# Tuning a nanobody against a carrier domain

The nanobody in this run covered a patch on a carrier domain-containing protein where the ends of helices meet a loop and the chain termini. The patch combines hydrophobic side chains with exposed backbone, and an acidic stretch runs along one edge. Every structure and binding outcome described here was computed, not measured.

Target sequence: MNISQEVLRVVDEVLSLNGRSATFTRDTPLLGAIPELDSMAVVTLITTLEEQFGLVVDDDDIDGSTFATVGSLTDFVSSKLAT

Starting nanobody: QVQLVESGGGLVQAGGSLRLSCAVSGRTFGIIRMGWFRQAPGKEREFVATIVARTDFTLYADSVKGRFTISRDTAKNMVFLQMNSLKIEDTALYYCAVIDRSLLSGRRGSGRYNYWGQGTQVTVSS

In silico complex, binder last:
């Protein structure tokens, strides 16, 4: 199972990108770069990731870099799953 | 209250297979993720595999990928670990564990496995 593909699928769905995520790479910027990703979308994205991957995300788990890029978000999910 | 009981461990030759079982009982409504961990003597406990309760998404440690398979039977509240192509390095005490969201009263530091079984020994010989 490819975590990156599942994370991108969730991002595409939550932000209604209609498949635009197919061009994304680990370096693709997210927060501040994609207008659909506003403060409400961040909350929805966290909730959806929790459901998809069975995670518990605490306020203290999130910092300013978590949603910076596709790569940072993917790494965050991976680290939560491995622990 | 959730209770976990592992079984199916034993002695097996390298290259062989074992199937571990974990019986999950009690109030299981809040379980969001289940997993297997292992601890060899003198080493820290390490992640082996996990399965997400809602979606059946799975993740494996690199050392077991392609050889081990986590699965579950929801009707029987069972979690399984099929271990194929066993190596001497797989020798360890194997633990079943779950994350139960119902114990998380909005507290920080959550997301760790909060129920653990007693473990079942797997010994792989040459």
């Amino acid at each position: 199972m490819n975590i990156s593909q599942e994370v991108l699928r969730v991002v595409d769905e939550v932000l209604s990108l209609n498949g635009r995520s197919a061009t994304f790479t680990r370096d693709t910027p997210l927060l501040g770069a994609i207008p659909e990703l506003d403060s409400m979308a961040v909350v929805t994205l966290i909730t959806t990731l929790e459901e998809q991957f069975g995670l518990v995300v605490d306020d203290d788990d999130i910092d300013g870099s978590t949603f910076a890029t596709v790569g940072s978000l993917t790494d965050f999910v991976s680290s939560k799953l491995a622990t | 209250q959730v209770q976990l009981v592992e079984s199916g461990g034993g002695l097996v030759q390298a290259g062989g297979s074992l199937r571990l079982s974990c019986a999950v009982s009690g109030r299981t409504f809040g379980i969001i993720r289940m997993g297997w961990f292992r601890q060899a003597p003198g080493k820290e406990r390490e992640f082996v595999a996990t399965i997400v309760a809602r979606t059946d998404f799975t993740l494996y440690a690199d050392s077991v990928k392609g050889r081990f398979t986590i699965s579950r039977d929801t009707a029987k509240n069972m979690v399984f670990l099929q271990m194929n192509s066993l190596k001497i390095e797989d020798t360890a005490l194997y633990y079943c564990a779950v994350i139960d969201r119902s114990l998380l009263s909005g507290r920080r530091g959550s997301g760790r496995y909060n129920y653990w079984g007693q473990g079942t020994q797997v010994t792989v010989s040459s």

Numbering is sequential along each chain and follows no antibody scheme. A script chose the mutations, all in the nanobody, and each candidate was compared with the parent sequence, meaning the best design so far.

In the starting model, the nanobody's CDR1 lay against target G54 and L81, while CDR2 covered target E51 to F53 and the N-terminus. Framework F47 met target A82, and CDR3 reached target V56 and T83.

## 1. Positions 55 and 101

Per the model, binding after T to S at position 55 and R to F at position 101 moved downward. In CDR2, T55 had rested against target Q52 and hydrogen-bonded to its backbone. In CDR3, R101 had grazed target E50, L55 and V56. The candidate could not be placed reliably, and either the lost methyl or the lost charge might have been responsible.

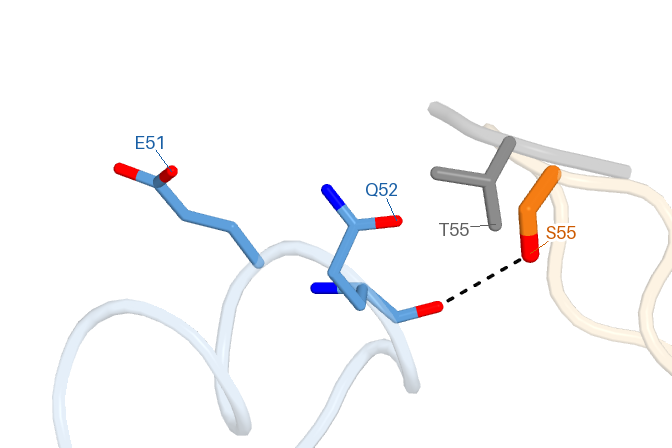
T to S at position 55 near target E51 and Q52, with the old side chain gray, the new one orange and target residues blue. Dashes in these pictures mark polar contacts in a single prediction; the description keeps to bonds found in a majority of the models.

## 2. Positions 33 and 113

With R to I at position 33 and Y to L at position 113, predicted affinity fell. R33, in CDR1, had hydrogen-bonded to the backbone of target G54, K80 and L81 while leaning on L81. Y113, in CDR3, had lain against target T83. No dependable complex emerged. Isoleucine has no side-chain donor, although this pair could not separate the two effects.

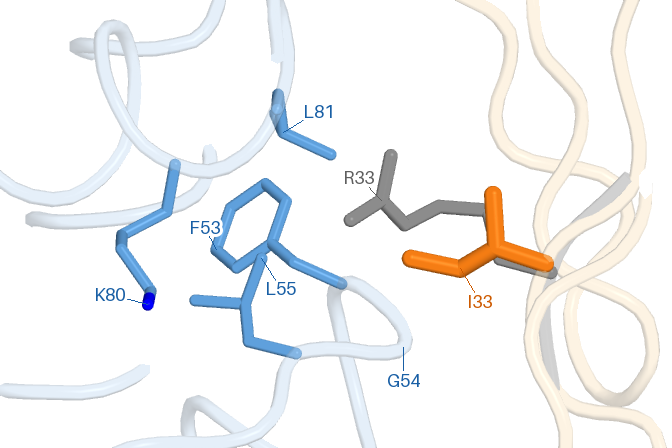
R to I at position 33, overlaid on the parent pose, with target G54, K80 and L81.

## 3. Position 109

Once G to L at position 109 was made, the nanobody was predicted to bind more loosely. This CDR3 glycine had only brushed target D58, and the candidate had no convincing pose. Leucine may have crowded the acidic edge or restricted the loop's backbone.

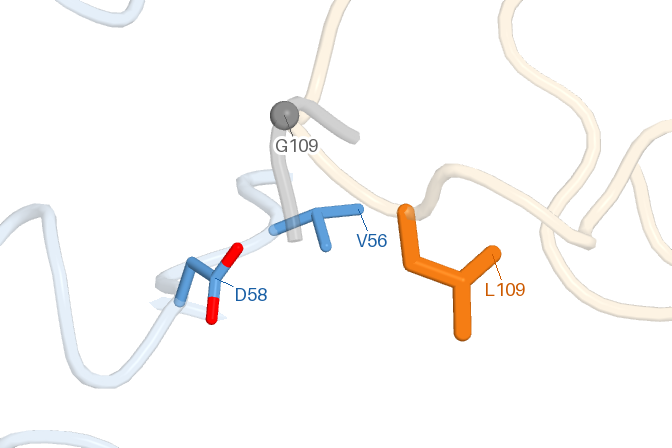
G to L at position 109, overlaid on the parent pose, with target V56 and D58.

## 4. Positions 107 and 108

Introducing R to Y at both positions 107 and 108 left predicted binding about the same. Both CDR3 arginines had skimmed target D58. Y108 still did, Y107 found no lasting partner, and nanobody L104 lost its contact with target V56. The two positive charges seemed dispensable in this combination, but the parent sequence was kept.

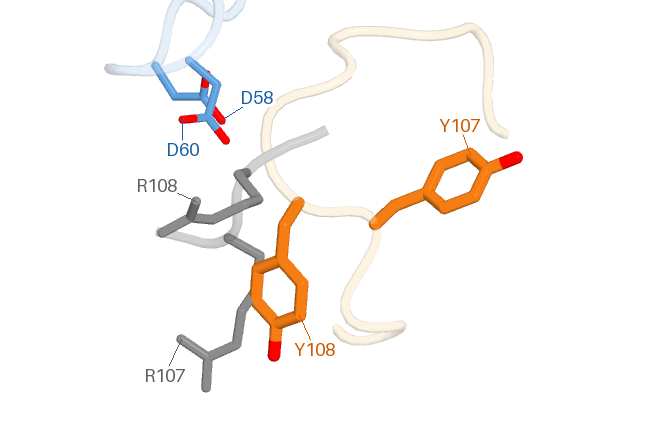
R to Y at positions 107 and 108, with target D58 and D60.

## 5. Position 33

Modelled binding after R to D at position 33 went down. The arginine's hydrogen bonds to target G54, K80 and L81 gave way to an uncertain pose. Backbone carbonyls need a donor, and a short, negatively charged aspartate was presumably a poor partner for them.

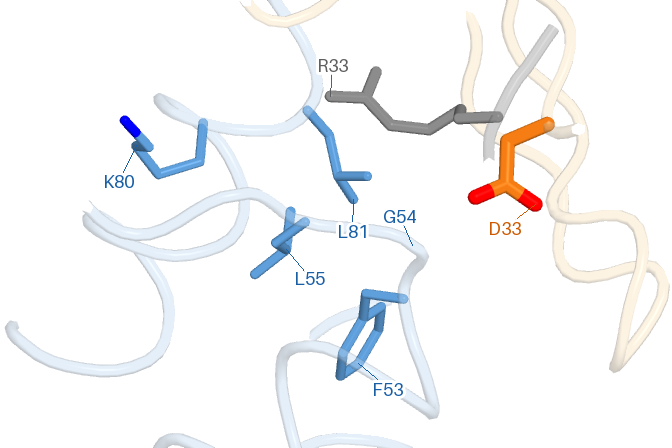
R to D at position 33, with target G54, K80 and L81.

## 6. Position 108

When the nanobody carried R to Y at position 108 alone, its computed affinity dropped. R108 had touched target D58 only lightly, yet the model could no longer settle on a complex. The same mutation had been tolerated alongside Y107 in candidate 4, a difference the contacts did not explain.

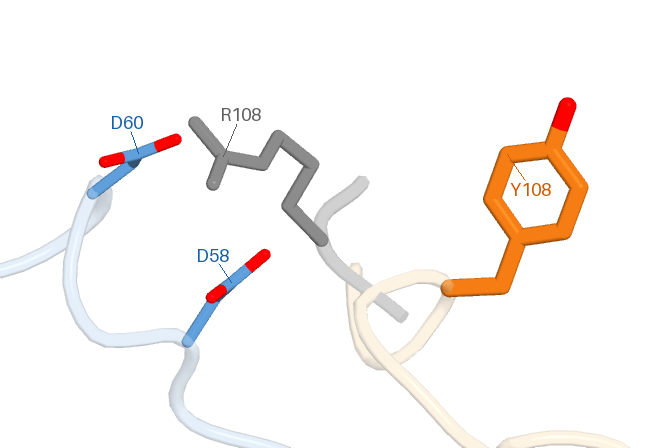
R to Y at position 108, overlaid on the parent pose, with target D58 and D60.

## 7. Position 33

With R to I at position 33 on its own, the nanobody was expected to hold the target less tightly. Its placement was again unreliable, so this mutation did harm even without the second change in candidate 2. Hydrophobic bulk near target L81 apparently could not replace the arginine's backbone hydrogen bonds.

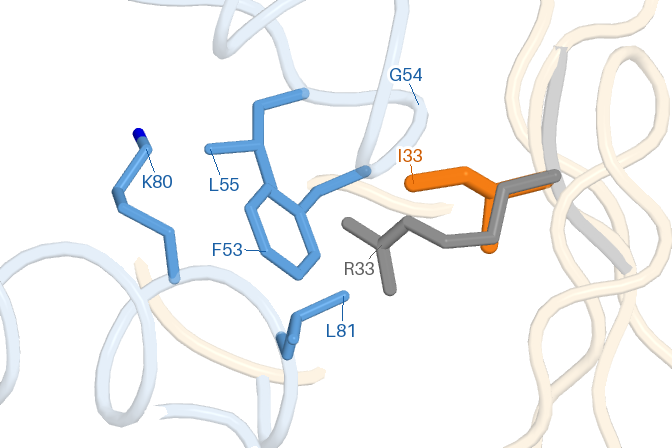
R to I at position 33, overlaid on the parent pose, with target F53, G54, L55, K80 and L81.

## 8. Position 110

Introducing S to L at position 110 lowered predicted binding. The CDR3 serine had made glancing contact with target V56, D58 and K80, and the leucine candidate lacked a trustworthy pose. A small polar residue may have suited this partly charged edge better.

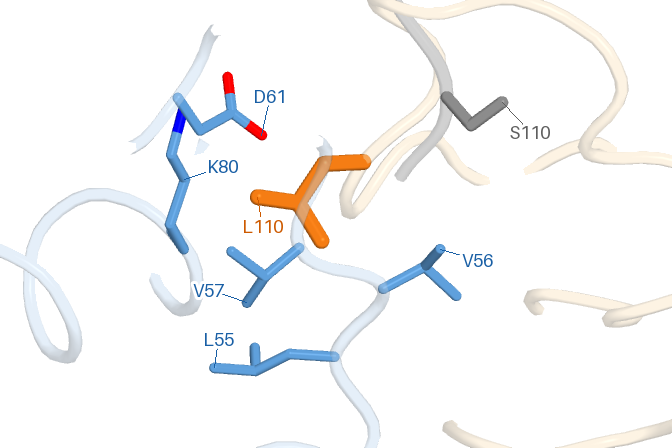
S to L at position 110, with target V56, D61 and K80.

## 9. Positions 32 and 110

In the model, I to V at position 32 with S to P at position 110 shifted binding downward. I32, in CDR1, had lain over target G54, where the lack of a side chain allows a close approach. No firm pose remained. Valine shortened that reach, while proline removed the serine's hydroxyl and stiffened CDR3, and either could have mattered.

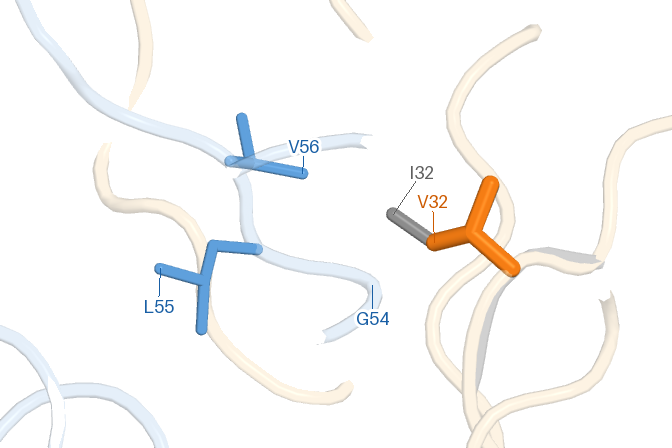
I to V at position 32, with target G54, L55 and V56.

## 10. Positions 32 and 33

For the candidate carrying I to N at position 32 and R to N at position 33, predicted affinity declined. Both original residues had engaged target G54, and the new complex was poorly defined. Asparagine can donate hydrogen bonds but was probably too short to bridge target G54 and L81 as R33 had. The effect at position 32 could not be separated.

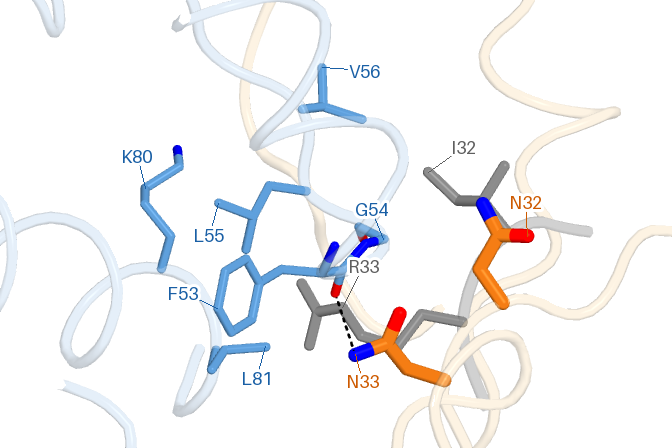
I to N at position 32 and R to N at position 33, with target G54, K80 and L81.

## 11. Position 52

Once V to L at position 52 was in place, the modelled grip loosened. V52, in CDR2, had sat against target F53, and the candidate found no secure pose. Leucine is also hydrophobic, so its greater length or different branching was the likely difficulty.

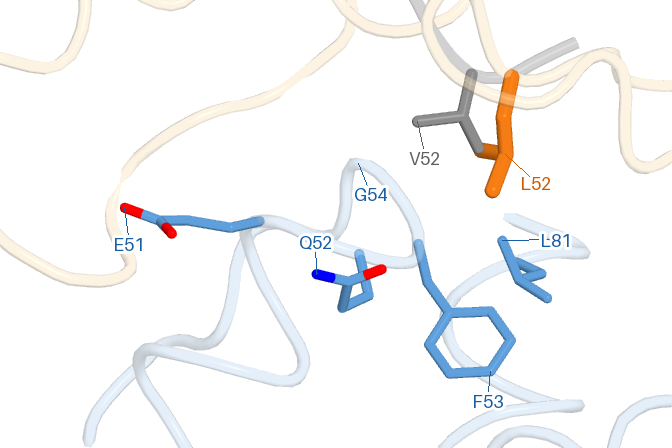
V to L at position 52, with target Q52, F53 and G54.

## 12. Positions 52 and 104

Introducing V to T at position 52 and L to H at position 104 reduced expected binding. The nanobody's V52 had met target F53, and its L104 had met target V56. Both mutations put polar groups into hydrophobic contacts, which may explain the unresolved pose, though neither was tested alone.

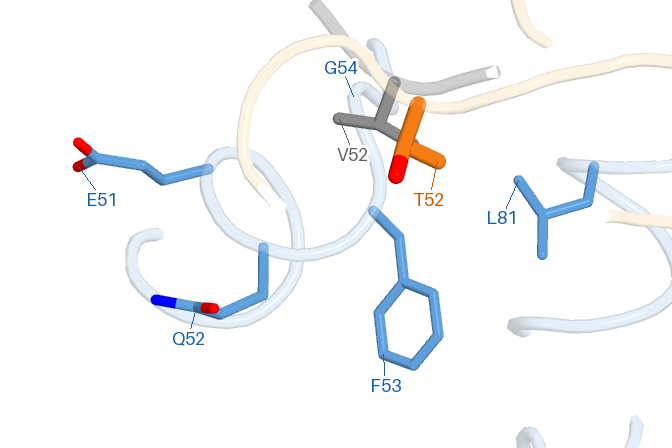
V to T at position 52, with target F53 and L81.

## 13. Position 57

Per the model, binding after F to I at position 57 moved sharply upward. In CDR2, F57 had covered target M1, I3, E6 and F53. Isoleucine gave up I3 but kept the others. Elsewhere, nanobody T50 gained contact with target L81, R54 with target Q52 and L59 with target A82, while R54 lost its salt bridge to target E51.

The smaller side chain plausibly let CDR2 settle more snugly, outweighing the lost charge pair. This candidate became the parent sequence.

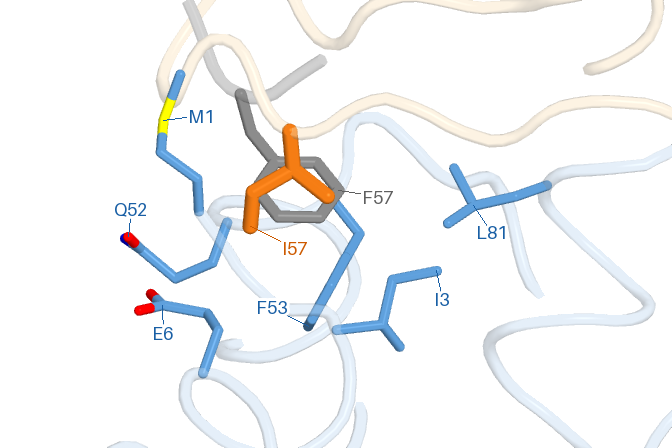
F to I at position 57, with target M1, I3, E6 and F53.

## 14. Position 33

When the new parent carried R to G at position 33, predicted affinity fell steeply. R33 had been hydrogen-bonding to the backbone of target G54 and L81, whereas glycine made no persistent contact, and the nanobody shifted. Its T50 left target L81, and its T55 let go of target Q52.

Nanobody I57 picked up target N2 and I3, and R112 bonded to the backbone of target G54, but these did not compensate. R33 thus appeared to hold the wider interface in register.

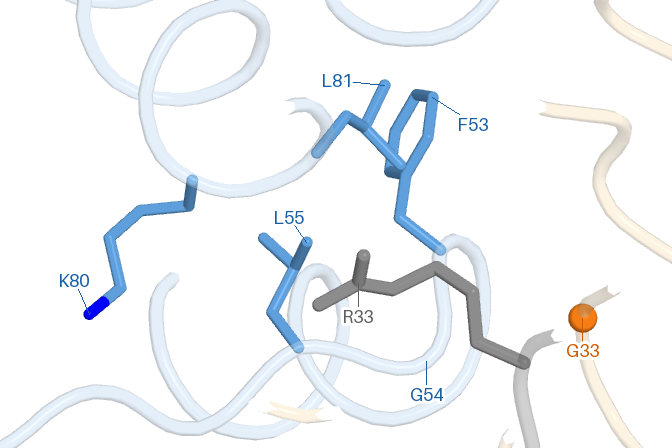
R to G at position 33, with target G54, K80 and L81.

## 15. Positions 33 and 52

Once R to P at position 33 and V to L at position 52 were combined, the nanobody was predicted to bind far more loosely, and its placement became uncertain. Proline could not supply the hydrogen bonds to target G54 and L81, and leucine, beside target F53, had already fared poorly alone. Their separate shares were unknown.

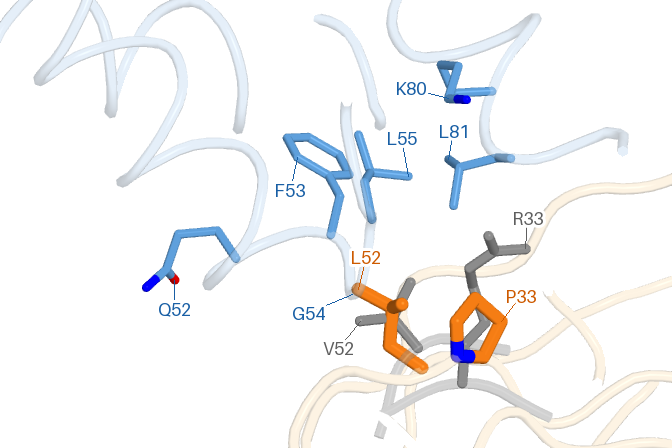
R to P at position 33 and V to L at position 52, overlaid on the parent pose, with target F53, G54 and L81.

## 16. Positions 57 and 58

Introducing I to H at position 57 and T to V at position 58 greatly lowered computed binding. I57 had fitted against target M1, E6 and F53, while its CDR2 neighbor T58 had just reached target I3. No credible pose resulted. A polar ring may have spoiled the aliphatic fit, but the lost threonine hydroxyl could also have contributed.

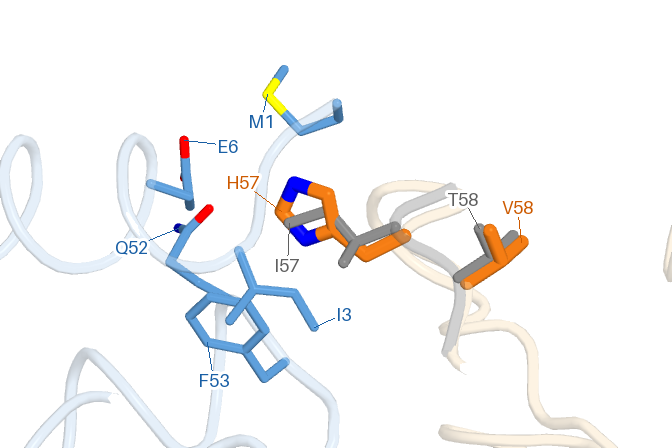
I to H at position 57 and T to V at position 58, with target M1, I3, E6 and F53.

## 17. Positions 99 and 105

Modelled binding after I to L at position 99 and S to P at position 105 went up. Neither CDR3 residue had made consistent contact before. L99 now brushed target G54 and V56, while P105 still had no partner.

Further along the loop, R112 came against target T83, and Y113 gained a hydrogen bond to the backbone of target L81 and a backbone-to-backbone bond with T83. Nanobody R54 and L59 lost their contacts with target Q52 and A82, respectively. The pair may have reshaped CDR3 to suit the target's C-terminus, and both mutations were carried forward.

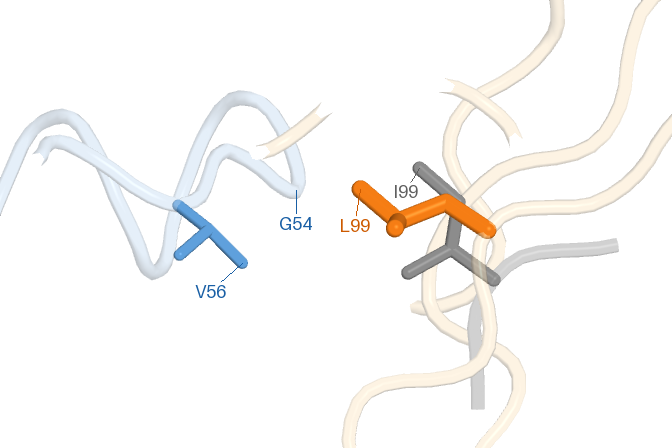
I to L at position 99, with target G54 and V56.

## 18. Positions 50 and 56

With T to V at position 50 and D to G at position 56, predicted affinity rose. Both lie in CDR2. V50 met target L81 as threonine had, and position 56 had no stable contact before or after. The contacts therefore did not explain the gain. Valine may have matched the leucine better, or glycine may have eased the loop's turn. Both mutations were kept.

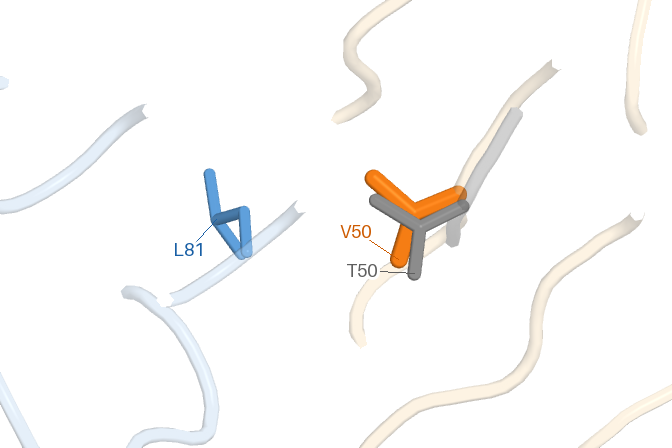
T to V at position 50, with target L81.

## The final design

Candidate 18 was the best overall, with a confidently modelled interface and far better predicted binding than the start. It carried V50, G56, I57, L99 and P105.

Final nanobody: QVQLVESGGGLVQAGGSLRLSCAVSGRTFGIIRMGWFRQAPGKEREFVAVIVARTGITLYADSVKGRFTISRDTAKNMVFLQMNSLKIEDTALYYCAVLDRSLLPGRRGSGRYNYWGQGTQVTVSS

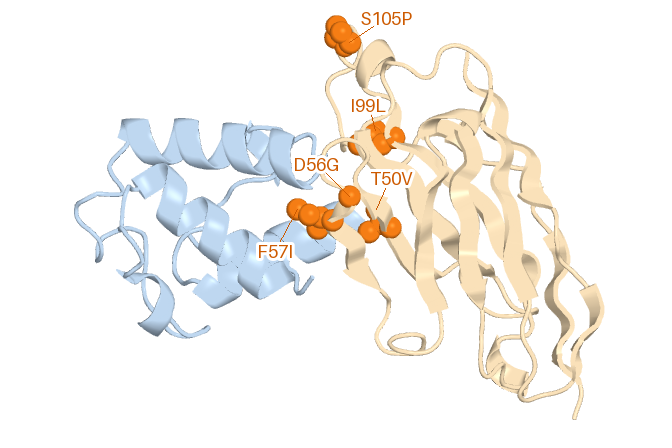
The final complex, with the target pale blue, the nanobody pale orange and side chains that differ from the start as orange spheres.

## What this target wants from a binder

The predictions favored a long hydrogen-bond donor at nanobody position 33. In the final model, arginine there bonded to the backbone of target G54 and K80 and leaned on L81. Every replacement tried did worse.

Around it, they favored closely fitted aliphatic residues: nanobody I32 over target G54, V50 against L81, V52 against F53, I57 against E6 and F53, and L59 against I3, S78 and L81. The clearest single gain came from isoleucine in place of phenylalanine at position 57. Framework F47 covered target A82.

Exposed target backbone supplied the other anchors, with nanobody R54 bonding to target E51, T55 to Q52, and Y113 to L81 and T83. The starting salt bridge was not needed for better predicted binding.

The predictions argued against losing R33, lengthening V52, or placing leucine at nanobody positions 109 and 110 beside the acidic edge. Polar replacements at positions 32, 52 and 57 also looked unfavorable, although they were tested only alongside other mutations.